# Nanobody substitutions against a helical face of a YhbY family protein

A glutamate projects from a helix of this target, a YhbY family RNA-binding protein from a Betaproteobacteria bacterium, and the starting nanobody (VHH) met it with both CDR2 and CDR3. All structures here were modelled, and every effect on binding was judged from those models, not measured.

Target: MSAISPAERRALKARAQALDPVVLIGHDGLTAAVVAEIERALAAHELIKVRAGGMAREARALAMAEICERTGAAPVHSIGKVLLLWKENPQKREAERRRARALAAPIRSERPGSRSSSPPRGSAPRPGRRRTSR

Starting nanobody: QVQLVESGGGLVQPGGSLRLSCAASGIILSRYSPGWYRQAPGKQRELVARSFTRGTIVYADSVKGRFTISRDNDKSTVYLQMNSLKPEDTAVYYCNIRDPKAKDINDGTSWGQGTQVTVSS

The two are predicted to dock like this:
């Protein structure tokens, strides 16, 4: 795990100005359901705002650190009762790069090869796939 | 199965120092998030310091620069070094341990019984 640089932090803060909070921490606090909602929001958006409206400043600092510990997100900033969180989603970024290359690329011949027909689209259940990350 | 035993409290003059210890048995301390809280008479329990497994440490604003949380994983012990003590630091100090893998924070938190710190001339 690595911290974001000051330049990255400034850029993320600038990007965040127009964002609305997507998760609310209610009076029950940082429950498993709230953490799961934050994880889903980070996966979808990478940069999110979480509202912690019922918490005092020190409780919000603790909540920020707890969220980051449990989700792996980086703390970017807190403004009032709003926490700004960042977690890169490499699968989302890779999909975006592939889309950008496809839109910009000149027309090329199809790859000859191993999956020249459509990729398999399994409607039947398959055994769990072995993790490919390291 | 976690047991937490605080020690090191006592009476000290303003400006003095104390080192609190929290012996944590039944766990591999390096895998947990230890913290110190305090409760003064008539007040709610408040955070003093917490150390997270990823290296972040959070201190209450009232103790920043004076208190230091640390740990010795080989002795399974959490410490709170308290310097420049003030009468407003008088409280019962509680150690806790939080499992970062627990889905609910309340299910993953264990508390000690507390140790009294009194700062008085």
């Amino acid at each position: 795990m690595s911290a974001i640089s000051p330049a990255e932090r400034r850029a993320l803060k600038a990007r965040a100005q127009a964002l609305d909070p997507v998760v609310l921490i209610g009076h029950d606090g940082l429950t498993a359901a709230v953490v799961a909602e934050i994880e889903r929001a980070l996966a979808a958006h990478e940069l999110i705002k979480v509202r912690a409206g019922g918490m005092a400043r020190e409780a919000r600092a603790l909540a920020m650190a707890e969220i980051c510990e449990r989700t792996g997100a980086a703390p970017v900033h807190s403004i009032g009762k709003v926490l700004l969180l960042w977690k890169e989603n490499p699968q989302k970024r890779e999909a975006e790069r592939r889309r950008a290359r496809a839109l910009a690329a000149p027309i090329r011949s199809e790859r000859p090869g191993s999956r020249s027909s459509s990729p398999p689209r399994g409607s039947a259940p398959r055994p769990g796939r072995r993790r490919t990350s390291r | 199965q976690v047991q937490l035993v605080e020690s090191g409290g006592g009476l000290v003059q303003p400006g003095g120092s104390l080192r609190l210890s929290c012996a944590a048995s039944g766990i591999i301390l390096s895998r947990y998030s230890p913290g110190w809280y305090r409760q003064a008479p008539g007040k709610q329990r408040e955070l003093v310091a917490r150390s997270f497994t990823r290296g972040t440490i959070v201190y209450a604003d009232s103790v920043k620069g004076r208190f230091t949380i640390s740990r010795d994983n080989d002795k399974s012990t959490v410490y709170l070094q308290m310097n420049s003590l003030k009468p407003e630091d008088t409280a019962v100090y509680y150690c806790n341990i939080r499992d970062p893998k627990a889905k609910d924070i309340n299910d993953g938190t264990s508390w000690g019984q507390g140790t009294q710190v009194t700062v008085s001339s």

Numbering is sequential along each chain, not by an antibody scheme. The glutamate is the target's E69, and its helix also carries R57, E58, A61, L62, A65, E66, C68 and R70. The nanobody laid F52 along this helix, hydrogen-bonded to E69 through T53, and formed salt bridges from R98 to E66 and from D61 to R57. Each design was made from, and compared with, the best one so far, called the parent.

## R50F and I105T

Together, R50F and I105T were predicted to impair binding. In CDR2, the phenylalanine settled against the target's L62, where arginine had only grazed E66. In CDR3, however, isoleucine had rested on the target's E66 and R70, and the smaller, polar threonine merely brushed L30 and E66. The nanobody's T53 and D61 also lost contacts. These losses may have outweighed the new hydrophobic contact, and the pair was dropped.

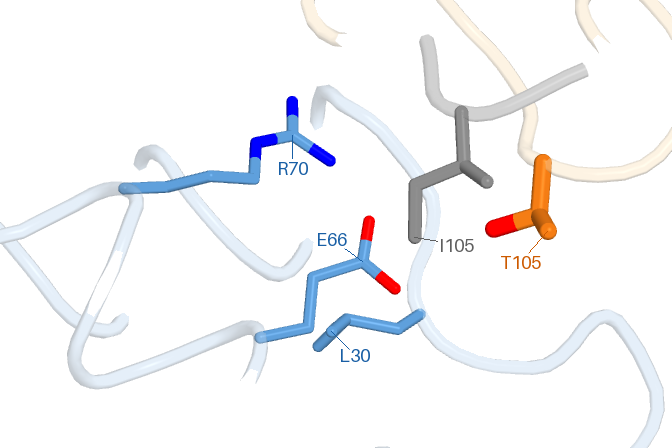
I105T near the target's L30, E66 and R70, with the old side chain gray, the new one orange and target residues blue. In every panel, a dashed line is a polar contact in that particular model; the text counts only contacts that most of the models share.

## F52Y

The predicted effect of F52Y was negative. The phenylalanine in CDR2 had covered the target's L62, A65, E66 and E69, while the tyrosine design could not be placed reliably. Tyrosine adds only a hydroxyl, so I suspect this spot lacks room or a partner for a polar tip.

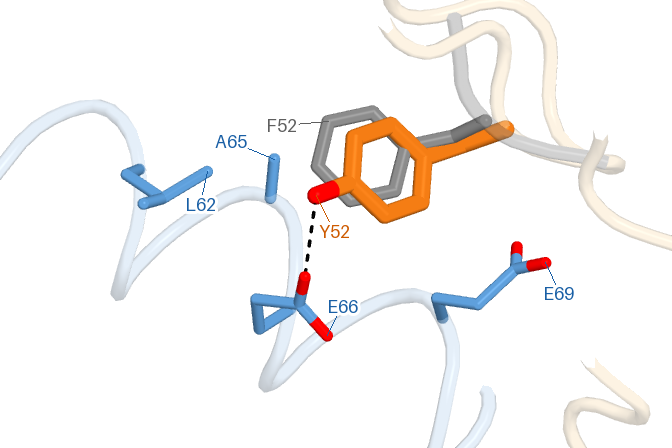
F52Y with the target's L62, A65, E66 and E69.

## F52K and P100Y

F52K with P100Y was expected to reduce affinity sharply. Lysine removed the ring from the helix face, and tyrosine put a bulky group in CDR3 where proline had leaned on the target's E69. No trustworthy complex emerged, so the damage could not be apportioned.

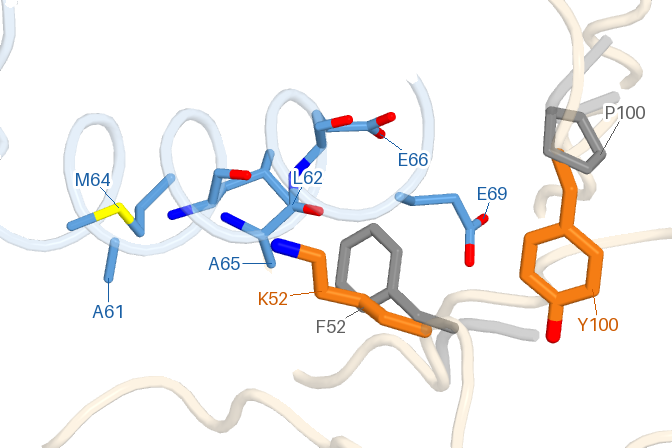
The F52K, P100Y variant laid onto the parent's pose, with the target's L62, A65, E66 and E69 among the residues drawn.

## V58T and K103N

V58T and K103N were predicted to be strongly deleterious as a pair. The valine in CDR2 had lightly touched the target's A61, L62 and A65, and the lysine in CDR3 had skimmed A32 and R70. The variant's placement was uncertain. A hydroxyl may suit that nonpolar patch poorly, but such faint contacts do not explain so large an effect.

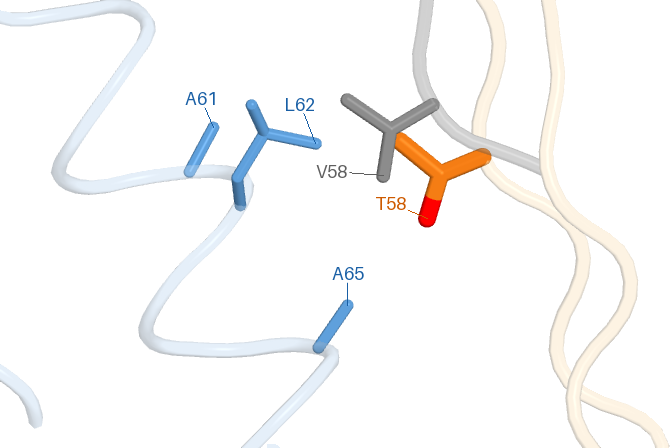
V58T beside the target's A61, L62 and A65.

## F52R and T53V

For F52R with T53V, the predicted effect was strongly negative, and no dependable binding geometry was found. Valine lacks the hydroxyl that lets threonine hydrogen-bond to the target's E69. Arginine might seem a good partner for the nearby glutamates, but it probably replaces a ring poorly over L62 and A65. Either substitution could have been responsible.

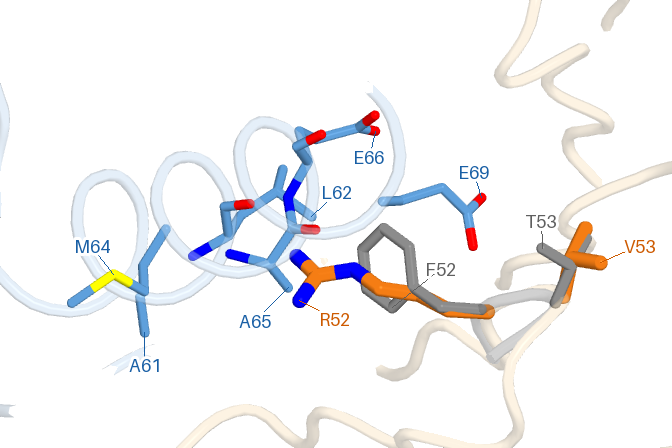
The F52R, T53V variant superposed on the parent's pose, near target residues including L62, A65, E66 and E69.

## R54N and R98K

R54N combined with R98K was expected to enhance affinity. In CDR2, R54 had hydrogen-bonded to the backbone of the target's C68 and A73 and lain against G72, whereas asparagine only brushed C68 and E69. In CDR3, lysine kept the salt bridge to the target's E66 with less close contact, and I105 gained contact with the target's T31.

Since both substituted positions gave up contacts, the benefit has no clear structural explanation. This design became the parent.

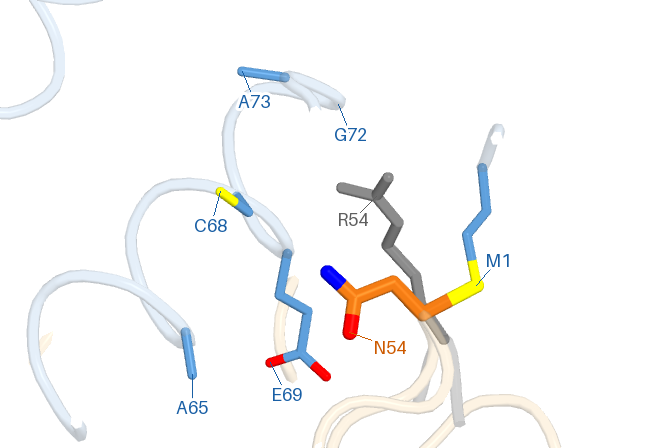
R54N with target residues including C68, E69, G72 and A73.

## T56M

T56M was predicted to improve binding greatly. Threonine at this CDR2 position had reached only the target's A65. Methionine kept that contact and extended to C68 and to P75 on a neighbouring strand. The nanobody's N54 also closed onto the target's E69, while I105 eased away from E66.

The likely reason is that a long, flexible, nonpolar side chain covered a hydrophobic patch beyond threonine's reach. M56 was carried forward.

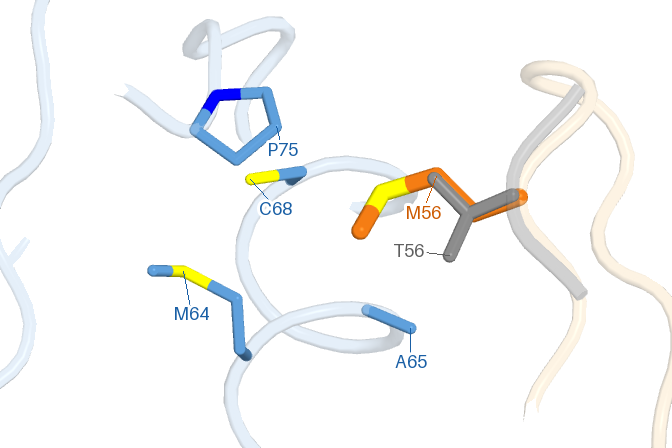
T56M with the target's M64, A65, C68 and P75.

## V58M

V58M was expected to reduce affinity. Valine now sat against the target's A61 and L62. Methionine kept both and added the target's E58, which the nanobody's D61 also pressed against. The extra contact may have been unhelpful, since it crowded a carboxylate with a nonpolar group and another acid. Valine stayed.

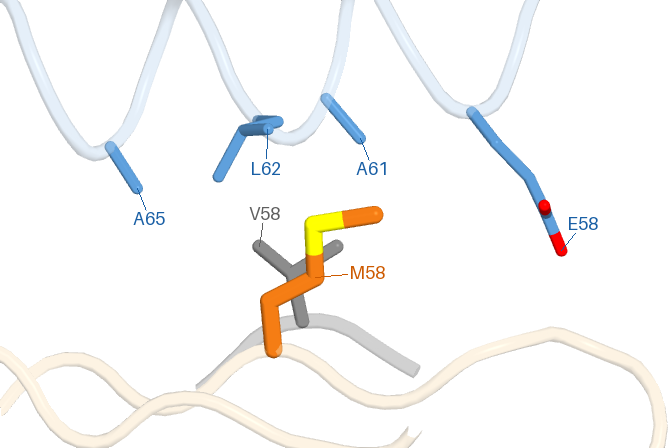
V58M with the target's E58, A61, L62 and A65.

## M56F

M56F was predicted to be deleterious. The ring met the same target residues as methionine, A65, C68 and P75, and the nanobody's D61 again pressed against the target's E58. The contacts alone say little about why, though a rigid ring may conform to this patch less well than a flexible chain.

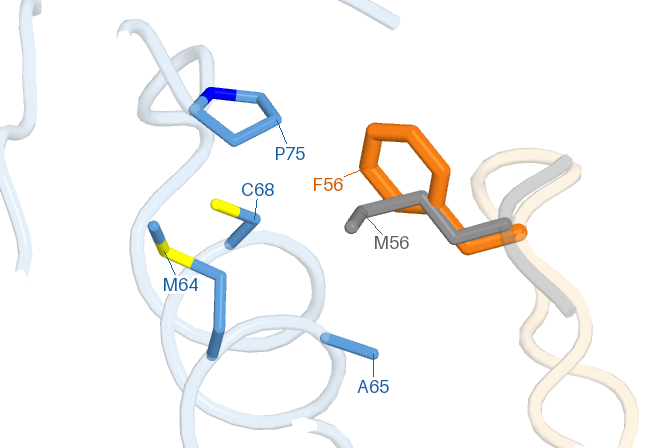
M56F against the target's M64, A65, C68 and P75.

## S33N and F52K

S33N with F52K was predicted to impair binding severely, and the nanobody's position became uncertain. The serine in CDR1 had been only marginally in touch with the target's E69, whereas F52 had spanned the helix from L62 to E69. Losing the ring is the likelier cause, although lysine was never tested alone.

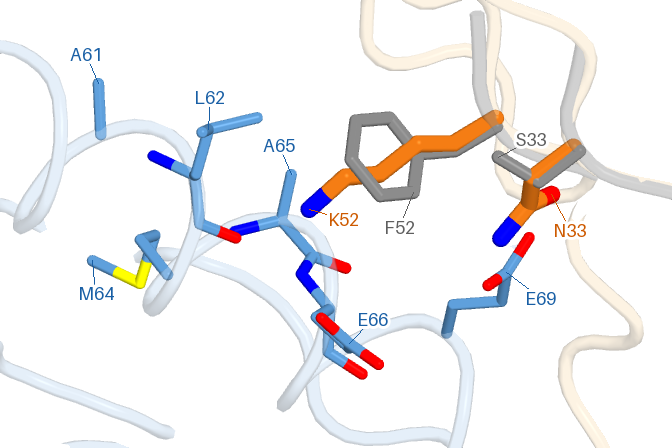
The S33N, F52K variant laid onto the parent's pose, with target residues including L62, A65, E66 and E69.

## M56I and P100V

The predicted effect of M56I with P100V was negative. The shorter, branched isoleucine retained the target's A65 and P75 but lost C68. Valine still lay against the target's E69, but without the backbone hydrogen bond to R70 that proline made in this parent. Either loss could have mattered, and neither substitution was kept.

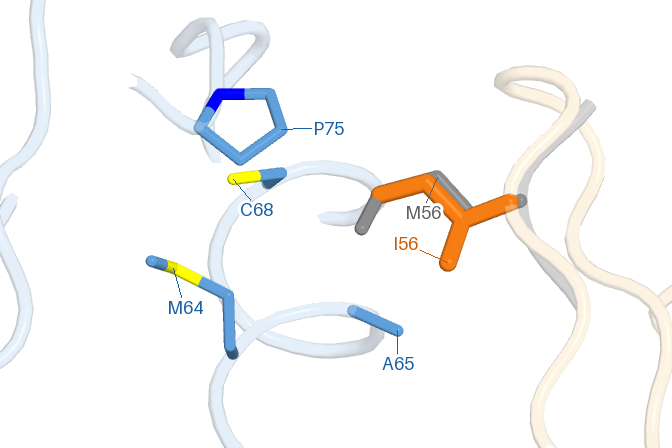
M56I with the target's M64, A65, C68 and P75.

## P34S and P100A

P34S and P100A together were predicted to be beneficial. Position 34 in CDR1 had no consistent target contact as either residue. Alanine stayed against the target's E69 and, like valine, gave up the backbone hydrogen bond to R70, so that bond appears dispensable. The nanobody's I105 regained the target's E66.

Replacing the prolines may have let the loops settle more comfortably, but neither substitution can be credited alone. Both entered the new parent.

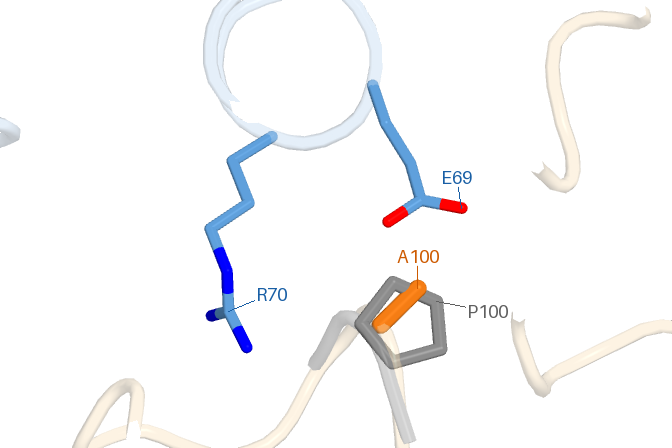
P100A beside the target's E69 and R70.

## F52M and I105Y

F52M with I105Y was expected to lower affinity. Methionine held the target's A65, E66 and E69 but no longer covered L62. Isoleucine had nestled among the target's L30, T31, E66 and R70, and tyrosine found no stable contact at all. The nanobody also lost the K98 salt bridge to E66 and a backbone hydrogen bond between its D99 and R70. This suggests that the larger ring did not fit and unsettled CDR3, though F52M may have contributed.

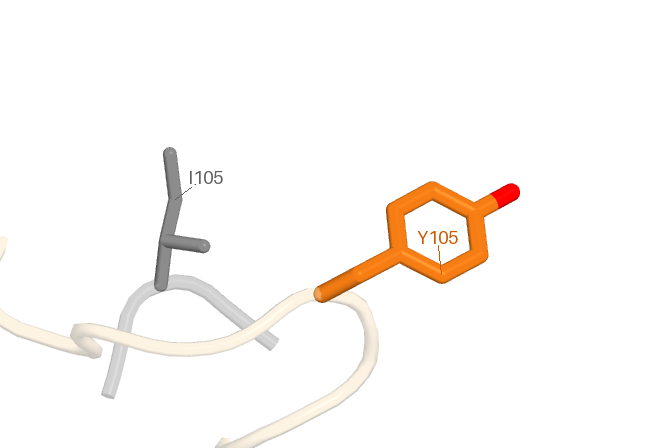
I105Y with the parent laid onto the new pose and no target residue close enough to draw.

## T53N and A102E

For T53N plus A102E, the predicted effect was negative. Asparagine kept the backbone hydrogen bond to the target's E69 but lost threonine's additional one, although N54 gained a backbone bond there. Glutamate in CDR3 retained alanine's backbone bond to the target's R70 without forming a salt bridge, so its charge found no evident partner. The nanobody's D99 also lost R70, and I105 lost E66. The parent was retained.

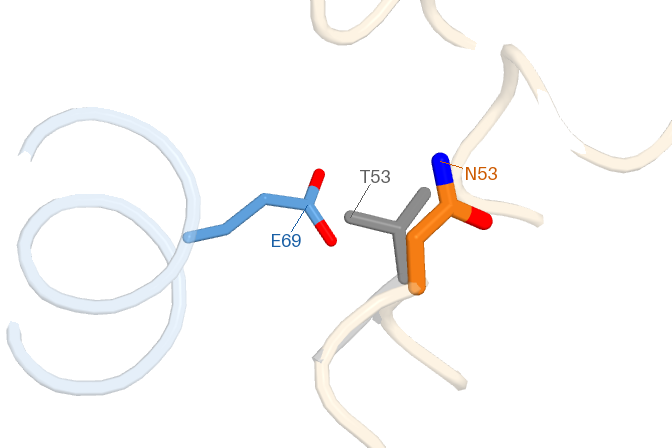
T53N next to the target's E69.

## Y59W and K103R

Y59W with K103R was predicted to be neutral. Old and new residues alike only skimmed the target, at E58 for position 59 and at A32 for position 103. Conservative substitutions at the rim probably had little to alter, and they were not adopted.

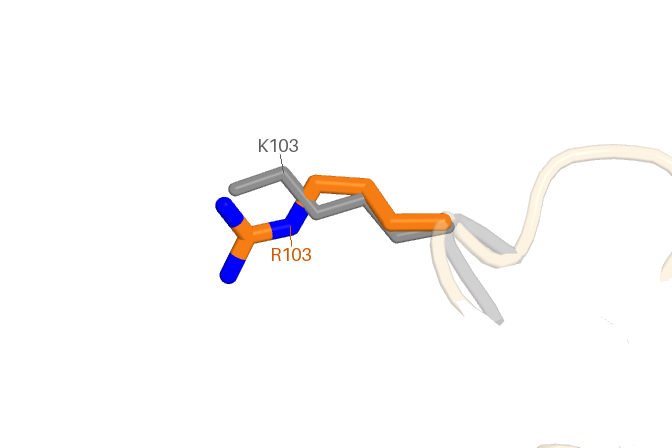
K103R, with no target residue near enough to be drawn.

## M56F and A100P

M56F together with A100P was predicted to impair binding. Phenylalanine again met the target's A65, C68 and P75. Proline stayed against the target's E69 and recovered its backbone hydrogen bond to R70, but the nanobody's D99 lost its own. Because M56F had been unfavorable alone in an earlier parent, this result says little about the proline.

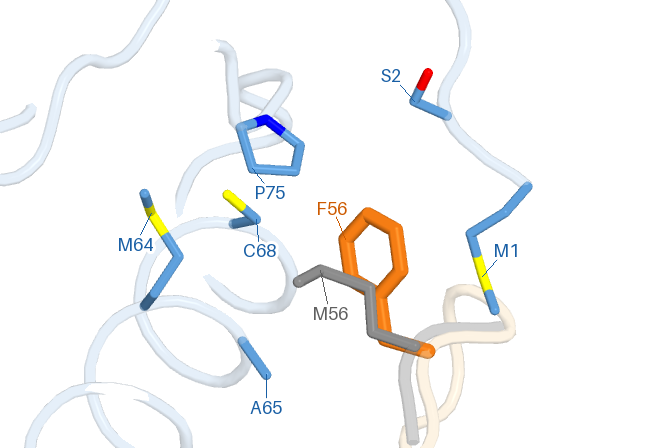
M56F with target residues including M64, A65, C68 and P75.

## The final design

The best design carried P34S, R54N, T56M, R98K and P100A. It was predicted to bind far better than the starting nanobody, and its interface was modelled with confidence.

Final nanobody: QVQLVESGGGLVQPGGSLRLSCAASGIILSRYSSGWYRQAPGKQRELVARSFTNGMIVYADSVKGRFTISRDNDKSTVYLQMNSLKPEDTAVYYCNIKDAKAKDINDGTSWGQGTQVTVSS

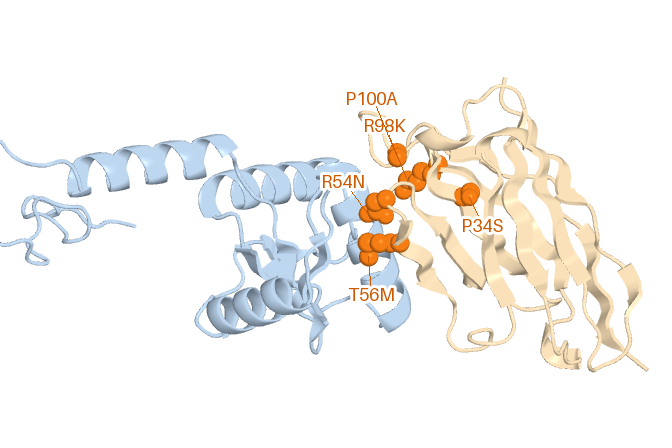
The final complex, with the target pale blue, the nanobody pale orange and the side chains that differ from the start as orange spheres.

## What this target wants from a binder

The predictions favor nonpolar coverage of the helix face, mainly by CDR2. Phenylalanine at the nanobody's position 52 spanned the target's L62, A65, E66 and E69, and every design replacing it fared worse. Methionine at 56, reaching the target's A65, C68 and P75, gave the clearest predicted gain from a single substitution. A compact valine at 58 suited the target's A61 and L62.

Around this core, the models favor threonine at 53 to hydrogen-bond with the target's E69, a positive charge at 98 for E66, and isoleucine at 105 among L30, T31, E66 and R70. The nanobody's D99 and A102 held the target's R70 through backbone hydrogen bonds, and its D61 paired with R57. The preferences at 53 and 105, like those for S34, N54, K98 and A100, rest on paired substitutions and are less certain.

The predictions argue against a hydroxyl or charge at 52, a short side chain or a ring at 56, and extra length at 58. Nor did more contacts guarantee progress: methionine was predicted to help where it reached an uncovered hydrophobic patch, and to hurt where it extended toward a glutamate.